# Fitting a minibinder to a flavin reductase family protein

How can a helical binder grip a surface that mixes small hydrophobic patches with acidic side chains and exposed backbone? This site on a flavin reductase family protein from Mycobacteriales poses that problem: covering nonpolar atoms pays, but polar groups that lose water need new partners. All structures and binding outcomes here are computed, and none is measured.

Target sequence: MISVDSQPVHRQLRACMAEFPTGVTVVTTVGGDGVPRGSTANAVTSLSLHPPLLTVYFGQTSATLAAVRQSGTFAVNILAAAQSEVASAFAVTDDPTAWDNCAASEGPLGVPLIDGCVAWLACRVEDYLPGGDHQIVVGEVIATGRLSDACEPLIFHRGGFR

Starting binder: LREVLEEMAQIVFEESPVTPEQRAEIRRLRREVLASEGPERARYYRFYFALQRLHRRYFGKKASKKVMSRVRKLIEAQ

Predicted complex (target, then binder):
Amino acid sequence: MISVDSQPVHRQLRACMAEFPTGVTVVTTVGGDGVPRGSTANAVTSLSLHPPLLTVYFGQTSATLAAVRQSGTFAVNILAAAQSEVASAFAVTDDPTAWDNCAASEGPLGVPLIDGCVAWLACRVEDYLPGGDHQIVVGEVIATGRLSDACEPLIFHRGGFR
Amino acid sequence: LREVLEEMAQIVFEESPVTPEQRAEIRRLRREVLASEGPERARYYRFYFALQRLHRRYFGKKASKKVMSRVRKLIEAQ
């Protein structure tokens, strides 16, 4: 049975999209100042195979977006089920203590790779497109890595990790 | 550069019950980072991440969070 919701559309959008389960990532980069930065993101989409492209979305005032603009590079770190604490830490805006919650290494293009992820993709920025209160970043995938099949991904659904 | 990397290692030595073998491993890592290419700040974070990986292996993630927070704050003060 379908009911018509009378709430403002933006609240309806958020409520409906919460029913759509996603993976969870941390998008990482190093800014022009040499400081690593990262942001938890669950809205990452494969875009193209030829050429290999993906999209990520940042709020307009994201410190991670600002660093991506400076470097032109980023990594998408797809989190494992055991990494919900990492996801929570990088969800706090511009909080350098987030790095104390995980181990990381320097990956291709100099982008930080978070240890223990189910997969990672290192990207060069291809384009920036407007998306309302967000910036769409199109990334060309330059390098990838994957861990064992035994590693379960972290899932975000109805505002919670599982 | 050398002095900051030495201070970073010293924080770990003072705050954690490292063995002589673990101390030697950390000193070897410091030499490798000191010899590596790149801007000073990138090398500080390279050492930070490598130290963090070793410390978590030695002592677990809870113990490492507090110690590595102190190491990160030293870098931020530079």

The 78-residue binder meets the target with its third and fourth helices. Each round makes substitutions in the running best binder.

## The polar rim

Round 1. How do arginine 46 to lysine and arginine 56 to asparagine look for binding?

Result: Poor; predicted binding deteriorates, and both are dropped. Position 46 loses its salt bridge to target Glu106, and position 56 no longer rests against target Cys102. Shorter reach could explain either loss.

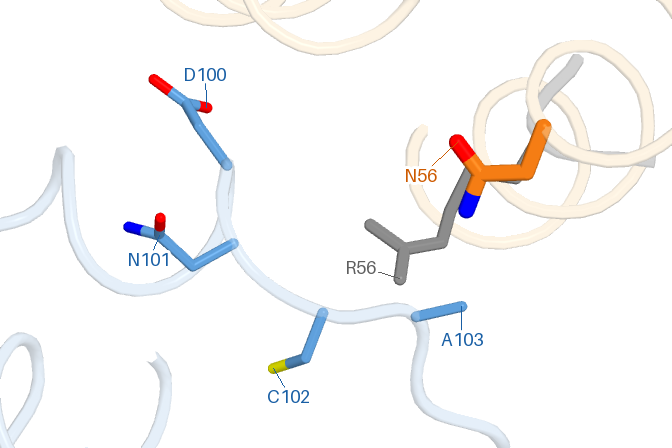
Arginine 56 to asparagine, with the old side chain gray, the new one orange, and target Asp100, Asn101, Cys102 and Ala103 blue. Throughout, dashed lines are the polar contacts of just the one model drawn; the description keeps to bonds found in a majority of the models.

Round 2. Is glutamate 7 to arginine something I'd regret ordering?

Result: Not really; predicted binding is about unchanged, and the running best stays. Neither side chain, on the binder's first helix, engages the target.

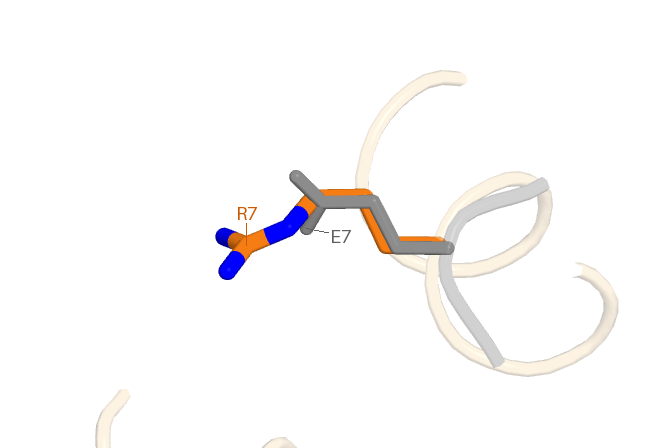
Glutamate 7 to arginine, with no target residue close enough to draw.

Round 3. Is alanine 42 to arginine an improvement over the running best?

Result: Yes, a predicted improvement, and it is carried forward. Alanine makes no lasting contact, whereas arginine extends from the third helix to lie against target Val30 and hydrogen-bond to the backbone of target Gly110. Its long stem and polar tip appear to suit this mixed patch.

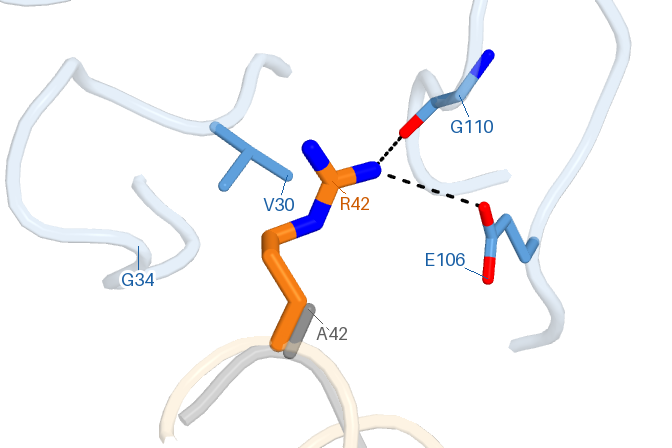
Alanine 42 to arginine, beside target Val30, Gly34, Glu106 and Gly110.

## The central face and its flanks

Round 4. Do tyrosine 45 to glutamate and glutamate 76 to threonine make a better binder?

Result: No, a far poorer one by prediction, and both are dropped. In the running best, Tyr45 covers target Val35 and Pro36, while Glu76 meets target Pro96. The variant cannot be placed reliably, so its contacts are unknown. A charge facing that nonpolar patch is one plausible cause.

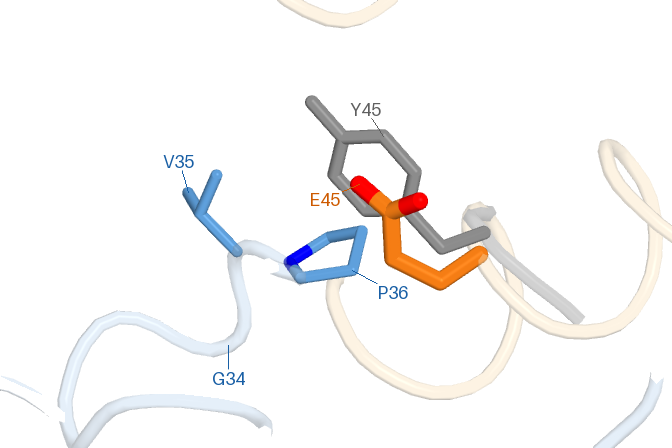
Tyrosine 45 to glutamate, laid onto the earlier design's pose, with target Gly34, Val35 and Pro36.

Round 5. Are tyrosine 45 to phenylalanine and glutamine 52 to phenylalanine a help, a hindrance, or neither?

Result: A hindrance to modelled binding, so neither is kept. The new ring at 45 still covers target Val35 and Pro36. The ring at 52 lies against the target but forfeits glutamine's hydrogen bonds to the backbone of target Trp99 and Cys102, making it the likelier culprit.

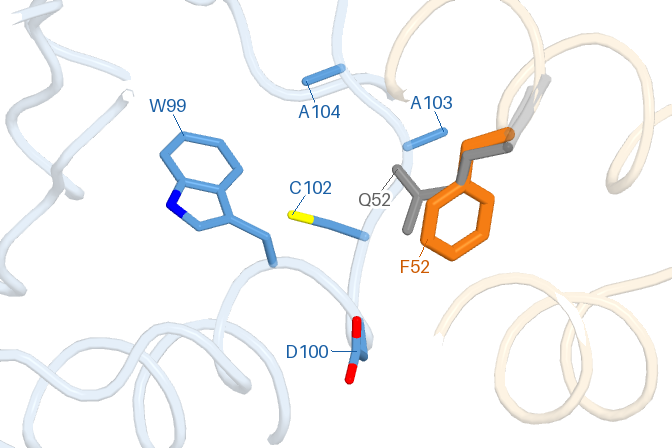
Glutamine 52 to phenylalanine, with target Trp99, Asp100, Cys102, Ala103 and Ala104.

Round 6. How does arginine 56 to glycine look?

Result: Poor; computed binding weakens, and arginine stays. Glycine has no side chain to replace its packing against target Cys102 and Ala103, and may also loosen the helix.

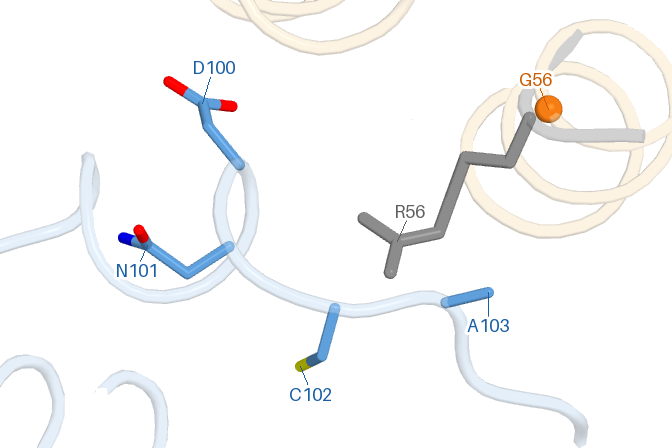
Arginine 56 to glycine, near target Asp100, Asn101, Cys102 and Ala103.

Round 7. Would I regret ordering tyrosine 48 to arginine with lysine 61 to glycine?

Result: Probably; predicted binding gets worse, and the pair is discarded. Position 48 trades hydrogen bonds to the target's Trp99 backbone and Asp100 for a salt bridge with that aspartate. Position 61 loses its salt bridge to target Glu85. Either substitution could be responsible.

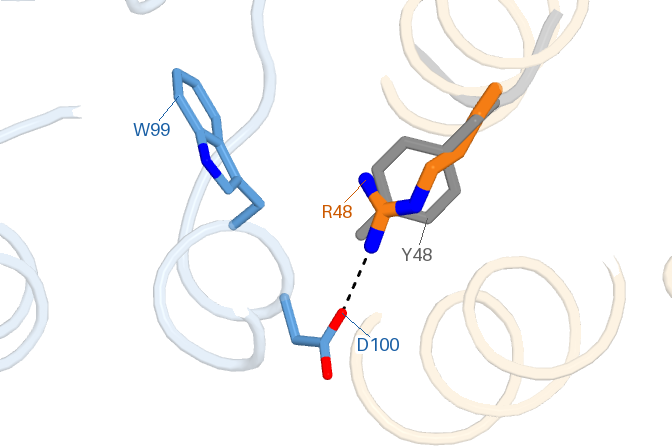
Tyrosine 48 to arginine, beside target Trp99 and Asp100.

Round 8. Is glutamine 52 to phenylalanine alone an improvement?

Result: No, it is a predicted step backward, and glutamine stays. The ring touches target Asp100, Cys102 and Ala103 but cannot hydrogen-bond to the backbone. Binder Arg53 also loses its bond to the backbone of target Ala104. This stretch seems to prefer a polar partner.

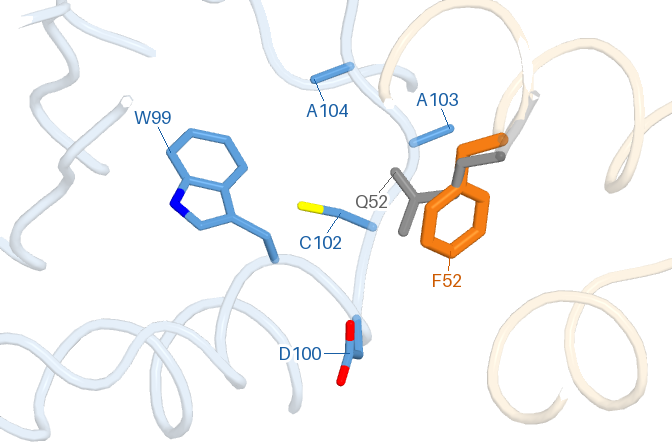
Glutamine 52 to phenylalanine, among target Trp99, Asp100, Cys102, Ala103 and Ala104.

Round 9. Does arginine 56 to lysine make a better binder?

Result: No, a poorer one in the model, so it is set aside. Lysine only grazes target Ala103, where arginine lies against both that residue and target Cys102. Positive charge alone seems insufficient; arginine's reach and broad, flat tip may matter.

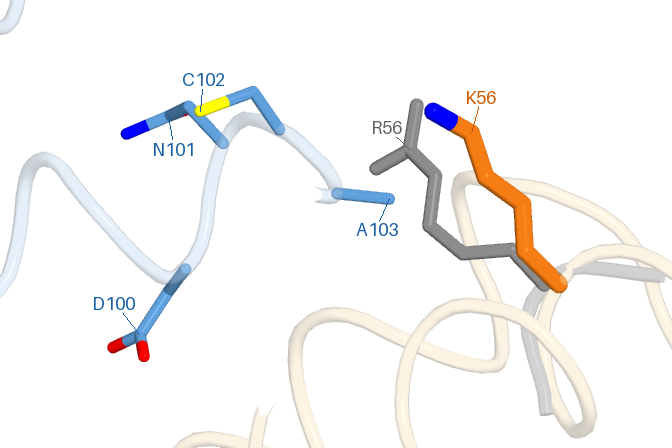
Arginine 56 to lysine, near target Asp100, Asn101, Cys102 and Ala103.

Round 10. What is the verdict on lysine 65 to arginine with methionine 68 to leucine?

Result: Neither help nor hindrance to predicted binding, and the running best stands. On the fourth helix, arginine reproduces lysine's contact with target Asp100 and hydrogen bond to target Asn101. Either residue at 68 merely brushes that aspartate.

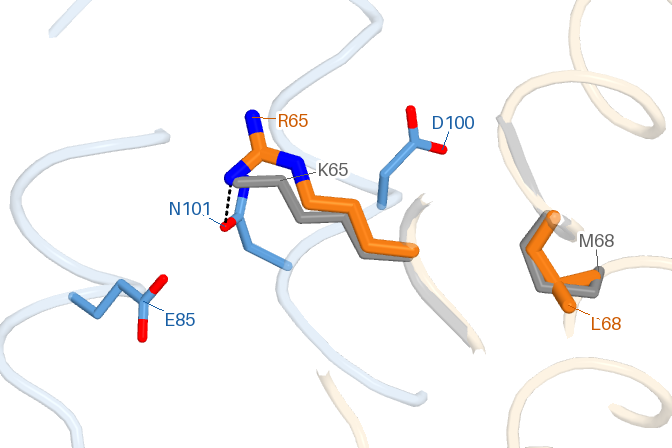
Lysine 65 to arginine and methionine 68 to leucine, with target Glu85, Asp100 and Asn101.

Round 11. How do tyrosine 45 to histidine and lysine 65 to aspartate look?

Result: Very poor; predicted binding deteriorates sharply, and both are dropped. No dependable bound arrangement emerges. Histidine may cover target Val35 and Pro36 less well than tyrosine, and aspartate may repel target Asp100, but these possibilities cannot be separated.

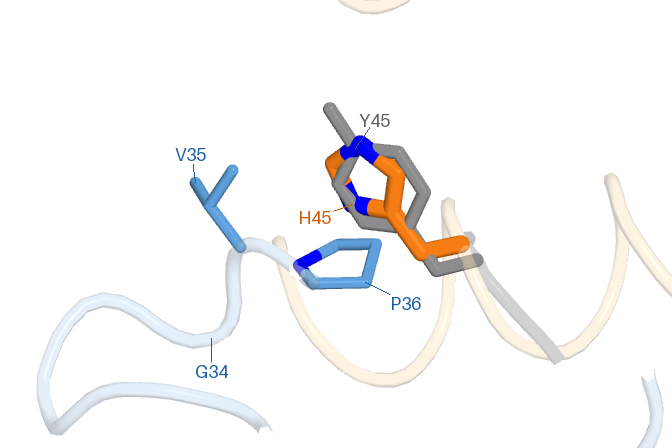
Tyrosine 45 to histidine, with target Gly34, Val35 and Pro36.

## The loop-side edge

Round 12. Would I regret ordering glutamate 7 to glutamine with proline 39 to asparagine?

Result: No, predicted binding improves, and both join the running best. Position 7 remains out of contact. In a binder loop, Asn39 lightly brushes target Gly32, Asp33 and Gly34, which proline does not, while binder Arg41 slips off target Gly34. These small shifts do not clearly explain the gain.

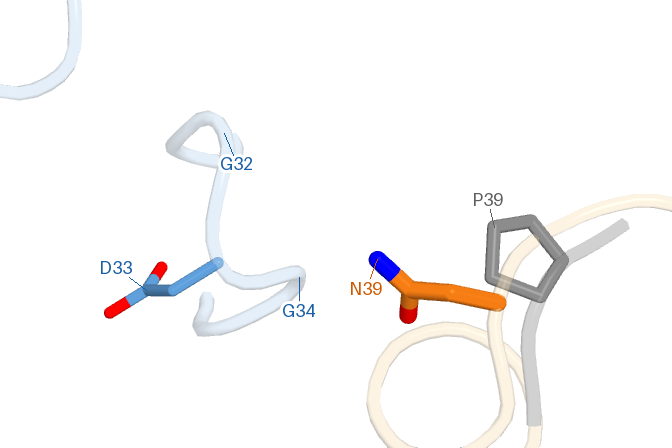
Proline 39 to asparagine, beside target Gly32, Asp33 and Gly34.

Round 13. Is arginine 42 to leucine with lysine 65 to asparagine an improvement?

Result: No, it is a large predicted step backward, and neither is kept. In the running best, Arg42 has a salt bridge to target Glu106 besides its hold on target Val30 and Gly110; leucine only skims target Val30 and Gly34. Asparagine at 65 scarcely reaches target Asp100 and Asn101. Long, basic side chains seem useful at one or both positions.

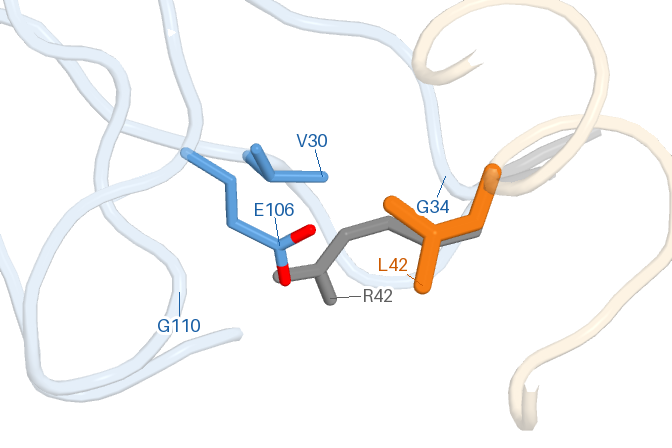
Arginine 42 to leucine, with target Val30, Gly34, Glu106 and Gly110.

## Around the target's tryptophan

Round 14. Does phenylalanine 49 to tryptophan make a better binder?

Result: No, the two are predicted to be on par, and phenylalanine stays. The larger ring retains target Pro36, Trp99 and Ala104 and adds target Ser105 and Pro112, while binder Arg56 loses touch with target Ala103. There is apparently room for extra bulk, but no reward.

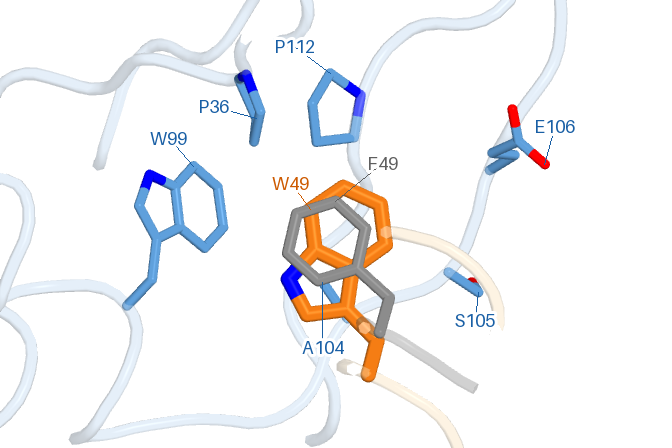
Phenylalanine 49 to tryptophan, among target Pro36, Trp99, Ala104, Ser105, Glu106 and Pro112.

Round 15. Are phenylalanine 13 to arginine and glutamine 52 to asparagine a help, a hindrance, or neither?

Result: A help to predicted binding, and both are carried forward. Asparagine keeps the backbone hydrogen bond to target Cys102 but loses that to target Trp99. Binder Phe49 and Arg53 gain packing against target Pro112 and Ala104, respectively, perhaps because a shorter neighbour lets them settle. Position 13, on the first helix, makes no lasting target contact either way, yet neither substitution can take sole credit.

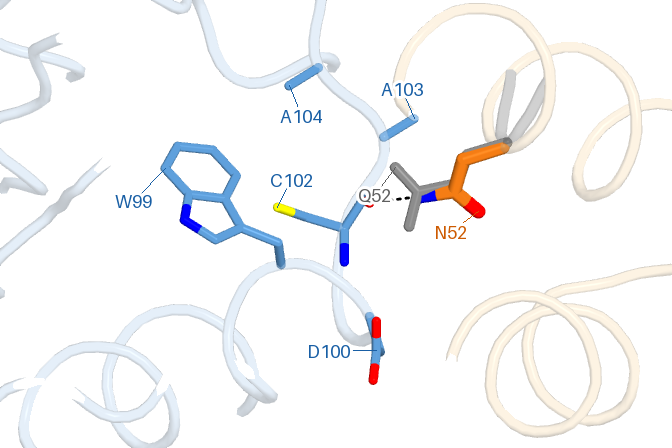
Glutamine 52 to asparagine, with target Trp99, Asp100, Cys102, Ala103 and Ala104.

Round 16. How do asparagine 52 to phenylalanine and glutamate 76 to arginine look?

Result: Very poor; computed binding falls steeply, and both are dropped. Phenylalanine again replaces backbone hydrogen bonding with packing, and binder Arg56 loses target Cys102 and Ala103. Position 76 still meets target Pro96, though its reversed charge may contribute.

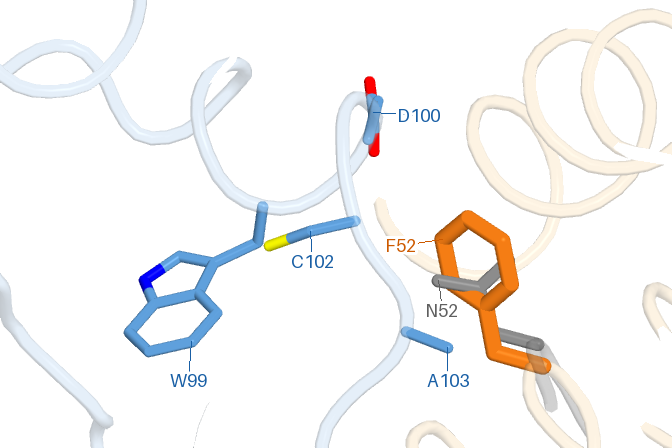
Asparagine 52 to phenylalanine, beside target Trp99, Asp100, Cys102 and Ala103.

## The whole interface

The overall best comes from round 15 and is predicted to bind far better than the start, with a confidently modelled interface. It carries glutamate 7 to glutamine, phenylalanine 13 to arginine, proline 39 to asparagine, alanine 42 to arginine and glutamine 52 to asparagine.

Final binder: LREVLEQMAQIVREESPVTPEQRAEIRRLRREVLASEGNERRRYYRFYFALNRLHRRYFGKKASKKVMSRVRKLIEAQ

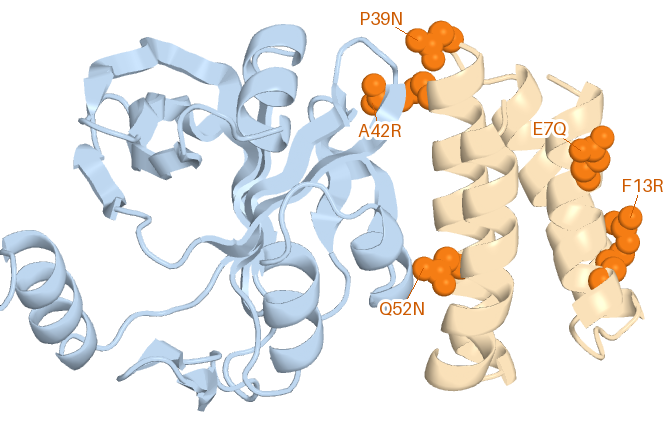
The final complex, with the target pale blue, the binder pale orange and side chains that differ from the start as orange spheres.

What does this target want from a binder?

The predictions favor an aromatic centre on the third helix: binder Tyr45, Tyr48 and Phe49 against the target's Val35, Pro36 and Trp99 region. Beside it, they favor an amide at 52 that hydrogen-bonds to the target's backbone.

Around this centre, they favor long, basic side chains: arginine at 42 and 56, where single substitutions give the clearest evidence, and lysine or arginine at 65. Binder Arg46, Arg53 and Arg72 add modelled salt bridges to target Glu106, Asp115 and Asp100, respectively.

They disfavor phenylalanine at 52 and shorter residues at 56. On the evidence of paired substitutions only, they also caution against glutamate or histidine at 45, arginine at 48, leucine at 42, and aspartate or asparagine at 65.